Client: The target is a two component regulator propeller from the Terrabacteria group, with this sequence: MTESPLARQPTHYLTRNALRVVFNQYLQAEDDIPTISWETITTREGLPHNWIYDLFQDSHSRIWVGTWGGGLACYQSGNWRVFTTKNGLHSNEVTCIREDSAGKIWIATDNGLNVMDGDRITDAGLFGKSLLTIAFDQVGTLWTGCWRAAQSGGGLIRFIGGAWETFTTQDNLPGLEILKVFSDSQGRIWIGTYEQGVGAGVGCYDGHHWQKYTSRDGLVNDCVYSMFEDPSGNMWFGTIGGVSIYDAKTWHSLTVSDGLIDNRVYSMLIDSHKKMWFGTEGGISRFDGQKWISYTKKDGLVENLVRTIIETSEGNLWFGTYPYARGLGGISIAGYQSIKSLPDRVLDLLPEPPAPPKLLPGDGIGPETQEN

The starting minibinder is: DEEFEEEFERVKRKKFRLRLKLIFKIYIPDPDDEDDSEEVTEADYERHAELKAEYIALEKIREERE

Here is the predicted structure of the unmutated complex.
């Protein structure tokens, strides 16, 4: 029973210094903004539906697309293959696609779980359940999150010991509607939840106990749609109110006041060029550790509402979208133009990453004693 | 056949509008529904369950027409 919780951390202190400390370890700033070439994929190119729920590239470089009503699509070598309820899917609303350690493709749908081995789709259980998310933990256990049905729906479900096991609020989950499941490098299971249609924060399972985290703890918003673990082991949470970063001690936040285009963040990734990307309701934001740039329909994006982002093994970024109002939807692909014999500042003379945070004299508005 | 596809798309669209509202808190007004509102209610969950059941039944009929 050591020191009482120190007084709640000052919230205004968390935004600027946290971003510099967290980002400077693994992002790389650059002097010039690269030129982005945009390509669009819609039903004209073979996509079965323009409302994109999920994008996933498997270990064979196939790109899987989950759609809101056209079923499942697979892109490989310039060709699209489409799978629907005619092929054994429980529903044409495909919410999540993941690959297990044996190379099988698991498919969450609004009406149950499917698995594909080779080209054959079969029943994997949970018929009738609306599943929003799949994750495999470090020992290969399948976890899936069930969205609320009218009556007894909801809960976190895993397959263990040859049977389905369900966790509920009686097991100390923050809420019964599971929006996202993530397995971290330490073997913990993280979930974003609703309770009775209201954001209920994040749960973390260590194999024995559930820990809850909400806005009362420093999470920027209780409606969490996305999570990932950065290279330093920090947890990132995309929420309707911005981004939270948890370093196992301190919560940090990132919002539009910091440069993000929109606080409603559905997806996040760090690309192979060490840039951070955010898929939001208002477009895409890119952060290099110092500078922000955002992209919208005016810049070539097919839709501003970006649900999901992947980086392909070929180095391109794929953005899954869906129409907010009267838009088309589809997939936007961002590729960097090839640069040959370019001015020094573009190709070979990118600036050094920003220096790590250092103690500054108490100058200006933000003295160092308030940082940290 | 066109009538079937129109009904299928109507049910799908109504289901997905509710899904956007209930899961993502994105409200797109339905001009054909006077009782439609931004507020999330238990009736919205019941309506979604009914639309889901209808959608699944229509998908099965569509599959059989193959």
């Amino acid at each position: 029973m050591t020191e009482s919780p120190l007084a709640r951390q000052p919230t205004h202190y968390l935004t600027r210094n946290a971003l510099r400390v967290v980002f400077n370890q693994y992002l790389q700033a650059e002097d010039d903004i690269p030129t982005i070439s945009w390509e669009t994929i819609t039903t004209r190119e073979g996509l079965p539906h323009n409302w994109i729920y999920d994008l996933f590239q498997d270990s064979h470089s196939r790109i899987w697309v989950g759609t809101w009503g056209g079923g499942l699509a697979c892109y490989q070598s310039g060709n699209w293959r489409v799978f629907t309820t005619k092929n054994g899917l429980h529903s044409n609303e495909v919410t999540c696609i993941r690959e297990d350690s044996a190379g099988k493709i698991w498919i969450a749908t609004d009406n149950g779980l499917n698995v594909m081995d080779g080209d054959r789709i079969t029943d994997a259980g949970l018929f009738g359940k609306s599943l929003l998310t799949i994750a495999f933990d470090q020992v290969g256990t399948l976890w899936t999150g069930c969205w609320r049905a009218a009556q007894s729906g909801g809960g976190l479900i895993r397959f263990i010991g040859g049977a389905w096991e369900t966790f509920t609020t009686q097991d100390n989950l923050p809420g019964l509607e599971i929006l996202k499941v993530f397995s971290d490098s330490q073997g913990r299971i993280w979930i974003g939840t609703y309770e009775q249609g209201v954001g209920a924060g994040v749960g973390c399972y260590d194999g024995h106990h559930w820990q809850k985290y909400t806005s009362r703890d420093g999470l920027v918003n209780d409606c969490v749609y996305s999570m990932f673990e950065d290279p330093s082991g920090n947890m990132w949470f995309g929420t309707i109110g911005g981004v939270s970063i948890y370093d196992a001690k301190t919560w940090h936040s990132l919002t539009v006041s910091d440069g993000l285009i929109d606080n409603r963040v559905y997806s996040m990734l760090i690309d192979s060029h060490k840039k951070m990307w955010f898929g939001t309701e208002g477009g895409i934001s890119r952060f290099d550790g110092q500078k922000w740039i955002s992209y919208t329909k005016k810049d070539g994006l097919v839709e501003n509402l970006v649900r999901t982002i992947i980086e392909t093994s070929e180095g391109n970024l794929w953005f899954g979208t869906y129409p907010y109002a009267r838009g088309l939807g589809g997939i936007s692909i961002a590729g960097y133009q090839s640069i040959k014999s370019l001015p020094d500042r573009v190709l070979d003379l990118l600036p050094e990453p920003p220096a790590p945070p250092k103690l500054l004299p108490g100058d200006g508005i933000g003295p160092e004693t308030q940082e940290n | 056949d066109e009538e079937f596809e129109e009904e299928f798309e109507r049910v799908k669209r109504k289901k997905f509008r509710l899904r956007l509202k209930l899961i993502f808190k994105i409200y797109i007004p339905d001009p054909d529904d006077e009782d439609d509102s931004e507020e999330v209610t238990e009736a919205d969950y019941e309506r979604h369950a009914e639309l889901k059941a209808e959608y699944i039944a229509l998908e099965k009929i569509r599959e059989e027409r193959e």

Consultant: All structures and outcomes here are predictions from a structural model, plausible but not verified by measurement.

Client: The first mutant is K25E/K52Y. Binder Lys25 lies against target Tyr194 and hydrogen-bonds to the Gly197 backbone, while binder Lys52 bonds to the backbones of Asp110 and Gly128. What happens?

Consultant: The modelled interface deteriorates sharply, and the binder can no longer be placed reliably. Losing the lysines' hydrogen bonds may be responsible, but this pair cannot tell us which substitution matters. The starting design remains the parent sequence.

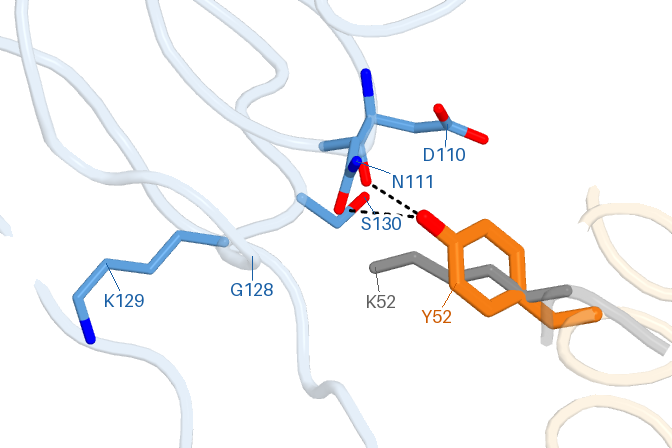
K52Y beside target Asp110, Asn111 and Gly128, with the old side chain in gray, the new one in orange and target residues in blue. Only one of the repeated predictions is pictured each time, with dashes for its possible hydrogen bonds; the text goes by what most predictions agree on, which may be fewer bonds.

Client: What about H48Y, in the binder's second helix? His48 rests on target Trp147.

Consultant: The modelled interface holds level, so His48 stays. The tyrosine hydrogen-bonds to target Asp110 and touches Ala149 but leaves Trp147, probably an even trade.

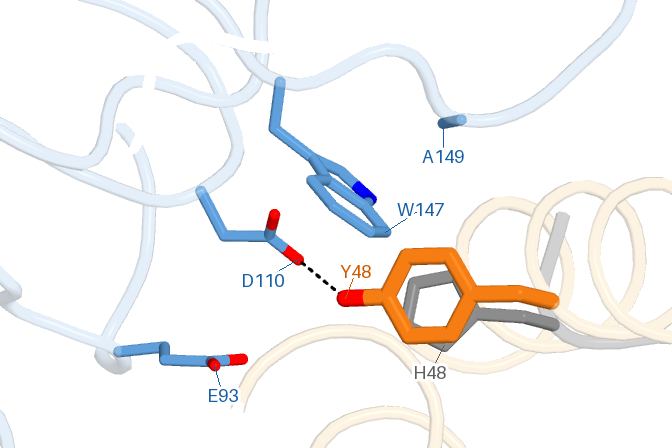
H48Y among target Asp110, Trp147 and Ala149.

Client: And K12R, in the first helix, where the lysine only grazes target His49?

Consultant: Predicted affinity is essentially unchanged, and Lys12 stays. Arginine forms a hydrogen bond to His49, but that polar contact at the edge seems to add little.

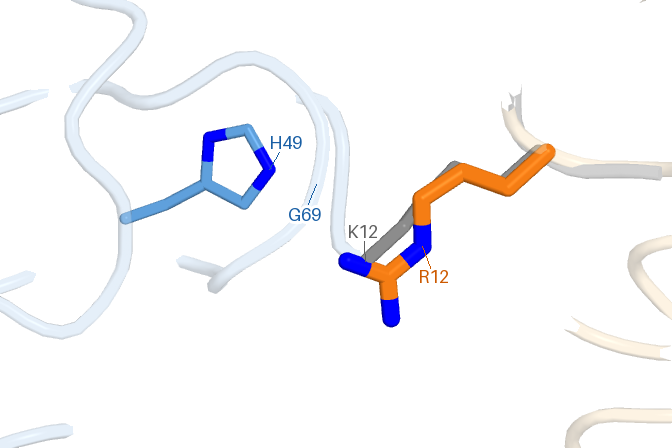
K12R near target His49 and Gly69.

Client: Binder Ile23 sits against target Leu132 and Trp147, its backbone bonded to Tyr194. How does I23F fare?

Consultant: It is expected to reduce affinity greatly, with no dependable binding pose, so Ile23 stays. The site presumably fits a compact, branched side chain and lacks room for a rigid ring.

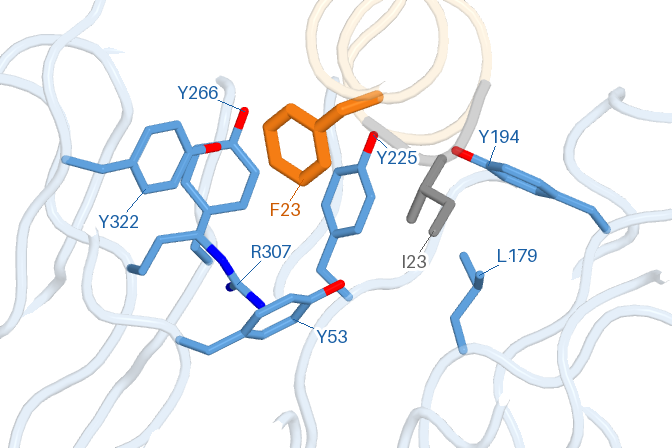
I23F, overlaid on the parent's pose, with target Leu179, Tyr194 and Tyr225.

Client: What does K12W do to that lysine at the fringe of target His49?

Consultant: The modelled interface improves, and K12W enters the parent sequence. Tryptophan packs against target His49 and Trp51 and hydrogen-bonds to the Trp68 backbone. Its broad ring probably covers an aromatic patch that neither lysine nor arginine uses well.

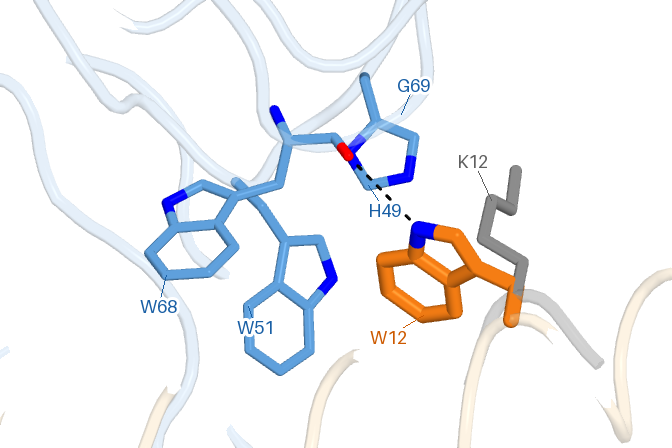
K12W with target His49, Trp51 and Trp68.

Client: Next is E42Y. Binder Glu42 forms a salt bridge with target Arg148.

Consultant: No real change in affinity is expected, and Glu42 stays. The tyrosine lies against Arg148, so ring packing apparently makes up for the lost charge pair.

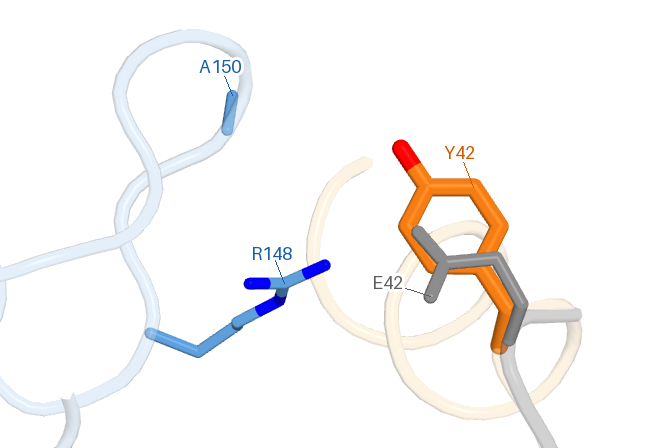
E42Y beside target Arg148 and Ala150.

Client: And K52Y alone? Binder Lys52 bonds to the target's Asp110 and Gly128 backbones and also touches Asn111.

Consultant: The modelled interface deteriorates badly, so the lysine stays. Tyrosine hydrogen-bonds to Asn111 but loses the backbone bonds, and binder Arg19 loses its salt bridge to Asp110. Lysine's flexible, charged tip likely suits those backbone carbonyls far better. This substitution could account for the first mutant's result, leaving the effect of K25E unknown.

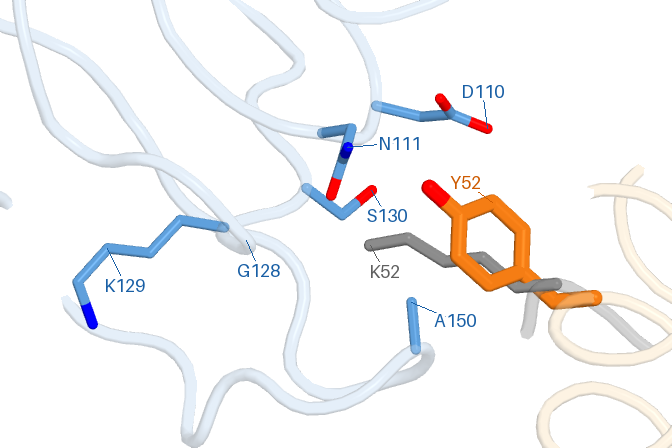
K52Y with target Asp110, Asn111, Gly128 and Ser130.

Client: What about R19K/L22M, in the first helix? Arg19 forms salt bridges with target Glu93 and Asp110, bonds to Ser130 and touches Trp68 and Trp147. Leu22 also touches Trp147.

Consultant: Together they are expected to enhance affinity, and both join the parent sequence. Lys19 keeps the salt bridges and tryptophan contacts, and Met22 still lies on Trp147. Target Ser130 now bonds to binder Lys52 instead, and the binder's Ile23 backbone gains a bond to Tyr225. The more flexible side chains may let the helix settle better, though neither can be credited alone.

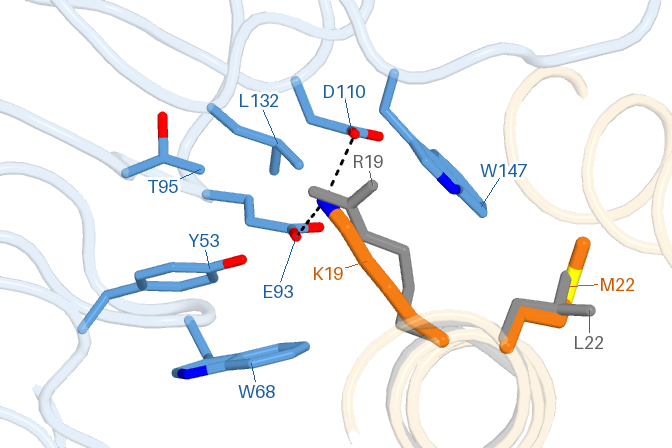
R19K/L22M with target Trp68, Glu93, Asp110 and Trp147.

Client: At the binder's C-terminal end, Glu63 hydrogen-bonds to target Thr85 and the Lys86 backbone, and Glu66 forms a salt bridge with Lys86. What comes of E63D/E66D?

Consultant: The modelled interface is much the same, and the glutamates stay. Both aspartates touch Lys86 and Asp63 still bonds to Thr85, but the salt bridge and backbone bond disappear. These peripheral links probably contribute little.

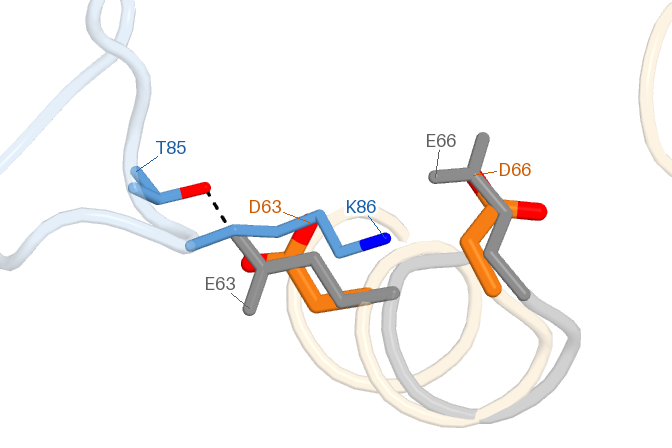
E63D/E66D beside target Thr85 and Lys86.

Client: How does H48Y do in the current parent sequence, where His48 still rests on target Trp147?

Consultant: Here it is expected to enhance affinity, and it is carried forward. Tyr48 bonds to target Asp110 and touches Ala149 as before, but now also packs against Asp110 and keeps Trp147. The intervening substitutions may let it add contacts without giving up the old one.

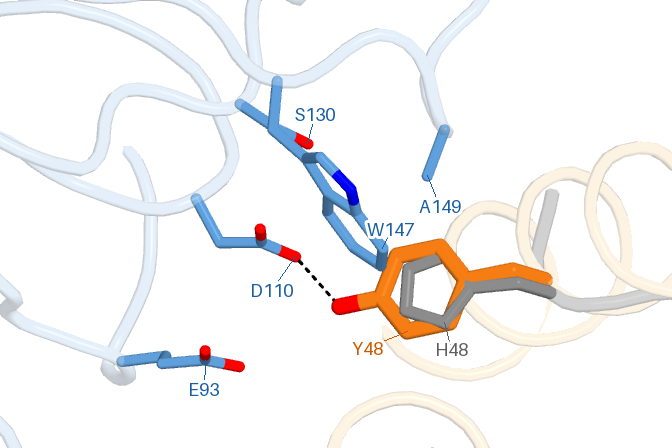
H48Y with target Asp110, Ser130, Trp147 and Ala149.

Client: Binder Tyr45, in the same helix, packs against target Arg148 and Glu177 and hydrogen-bonds to Glu177 and the Gly197 backbone. What about Y45L?

Consultant: The modelled interface deteriorates, so Tyr45 stays. Leucine touches Arg148 and bonds to it through its backbone, but reaches neither Glu177 nor Gly197, and binder Glu42 loses its salt bridge. The tyrosine's length and hydroxyl both seem to matter.

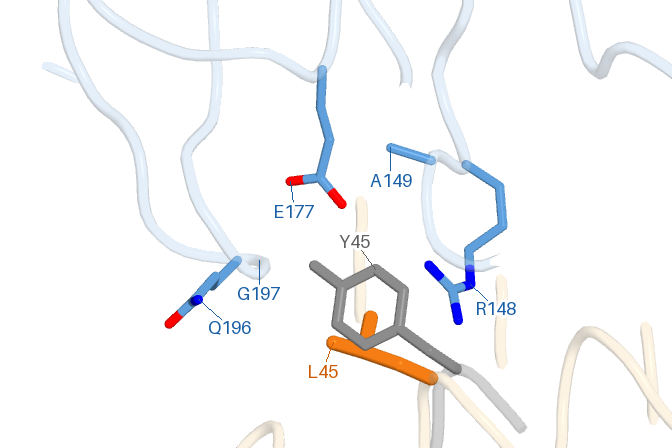
Y45L with target Arg148, Glu177 and Gly197.

Client: Now F24W/Y48F. Binder Phe24 nestles among target Trp68, Tyr225, Tyr266 and Arg307, while Tyr48 bonds to Asp110 and touches Trp147 and Ala149.

Consultant: A large loss of affinity is predicted, with no convincing pose, and neither substitution is kept. Tryptophan may overfill the pocket, and phenylalanine lacks the hydroxyl for Asp110, but their effects cannot be separated.

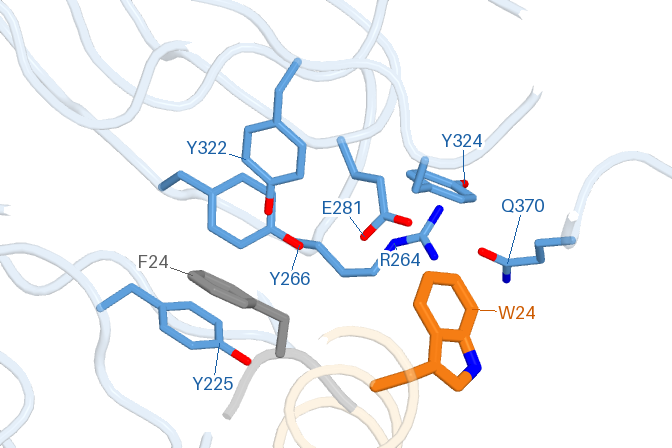
F24W, overlaid on the parent's pose, with target Tyr225, Tyr266 and Tyr322.

Client: And K19E/E42T? Binder Lys19 pairs with target Glu93 and Asp110 and touches Trp68 and Trp147. Glu42 pairs with Arg148.

Consultant: The modelled interface deteriorates severely, and the parent sequence stands. Glu19 bonds to Trp68 but brings a negative charge close to Asp110, Thr42 makes no lasting contact, and binder Trp12 loses His49 and Trp68. Repulsion is a likely cause, though E42T may contribute.

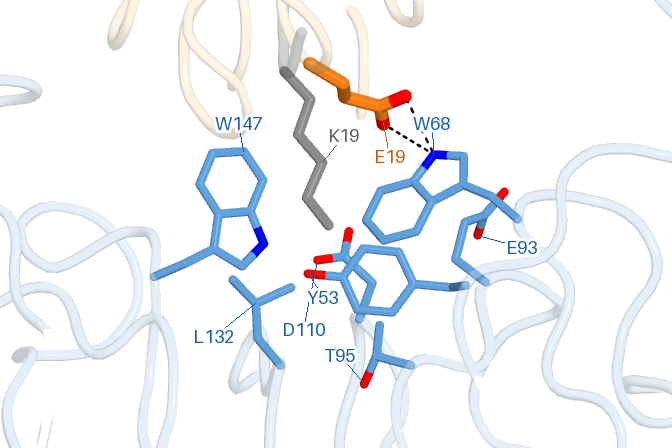
K19E with target Trp68, Glu93 and Asp110.

Client: What if K19S replaces that same lysine, with its salt bridges to target Glu93 and Asp110?

Consultant: Predicted affinity hardly moves, and Lys19 stays. Serine touches only Trp68, while binder Ile23 gains contact with Trp68 and Phe24 with Tyr53 and Tyr322, perhaps compensating. The salt bridges thus appear dispensable, which suggests the previous mutant suffers from more than their loss.

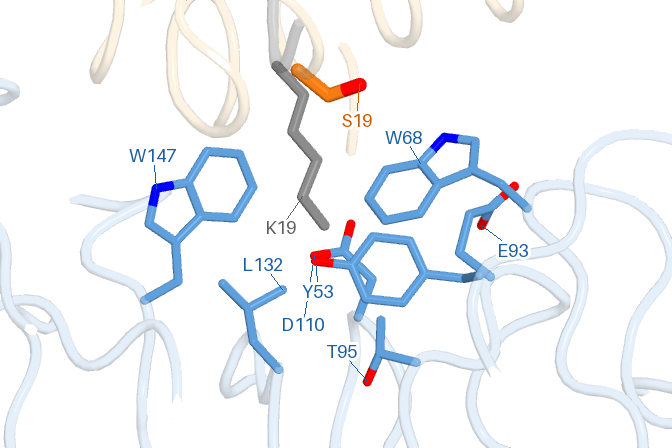
K19S with target Trp68, Glu93 and Asp110.

Client: What does F24M do in the pocket of target Trp68, Tyr225, Tyr266 and Arg307?

Consultant: The modelled interface neither improves nor deteriorates appreciably, so Phe24 stays. Methionine packs against Tyr266 and Tyr322, and its backbone bonds to Tyr225. A flexible hydrophobic chain can apparently stand in for the ring.

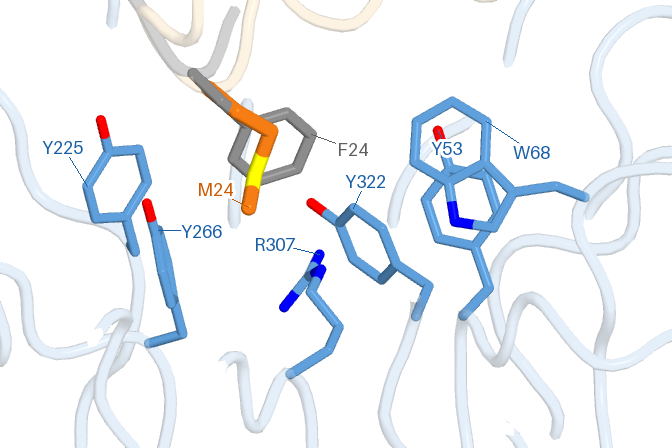
F24M with target Tyr225, Tyr266 and Tyr322.

Client: And Y45W, replacing the binder tyrosine that bonds to target Glu177 and the Gly197 backbone?

Consultant: It is expected to reduce affinity substantially, and Tyr45 stays. Tryptophan touches target Trp147, Arg148, Glu177 and Gln196 but makes neither hydrogen bond. As with leucine, the missing hydroxyl is the likely problem, and the extra bulk may add to it.

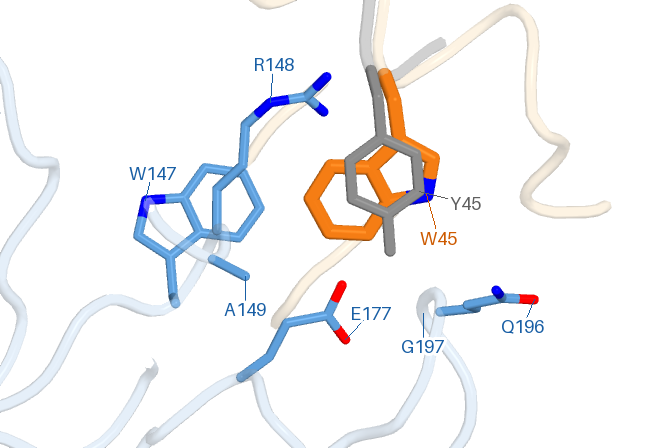
Y45W with target Trp147, Arg148, Glu177 and Gln196.

Client: Which design comes out best overall?

Consultant: The one carrying K12W/R19K/L22M/H48Y, whose modelled interface is confidently placed and greatly improved over the start. Its sequence is: DEEFEEEFERVWRKKFRLKLKMIFKIYIPDPDDEDDSEEVTEADYERYAELKAEYIALEKIREERE

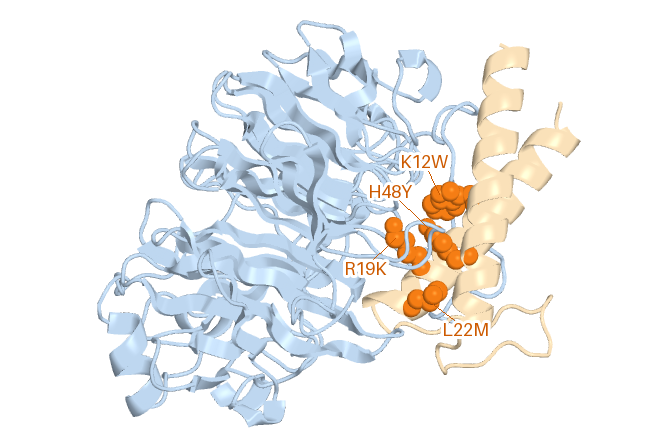
The whole final complex, with the target in pale blue, the binder in pale orange and side chains that differ from the start as orange spheres.

Client: So what does this target want from a binder?

Consultant: The predictions favor a first helix that lays hydrophobic side chains across the target's aromatic surface. That means tryptophan at binder position 12 against His49, Trp51 and Trp68, compact isoleucine at 23 against Leu132 and Trp147, and phenylalanine or methionine at 24 beside Tyr266. Lys19 and Met22 are favored as a pair, although serine is tolerated at 19.

From the second helix, they favor precise hydrogen bonding: Tyr45 to target Glu177 and Gly197, Lys52 to the Asp110 and Gly128 backbones, and Tyr48 to Asp110, provided it also keeps Trp147. Binder positions 42, 63 and 66 appear more forgiving.

They argue against phenylalanine at 23, tyrosine at 52, and leucine or tryptophan at 45. Tryptophan at 24 and a negative charge at 19 also look risky, though each appears only alongside another substitution.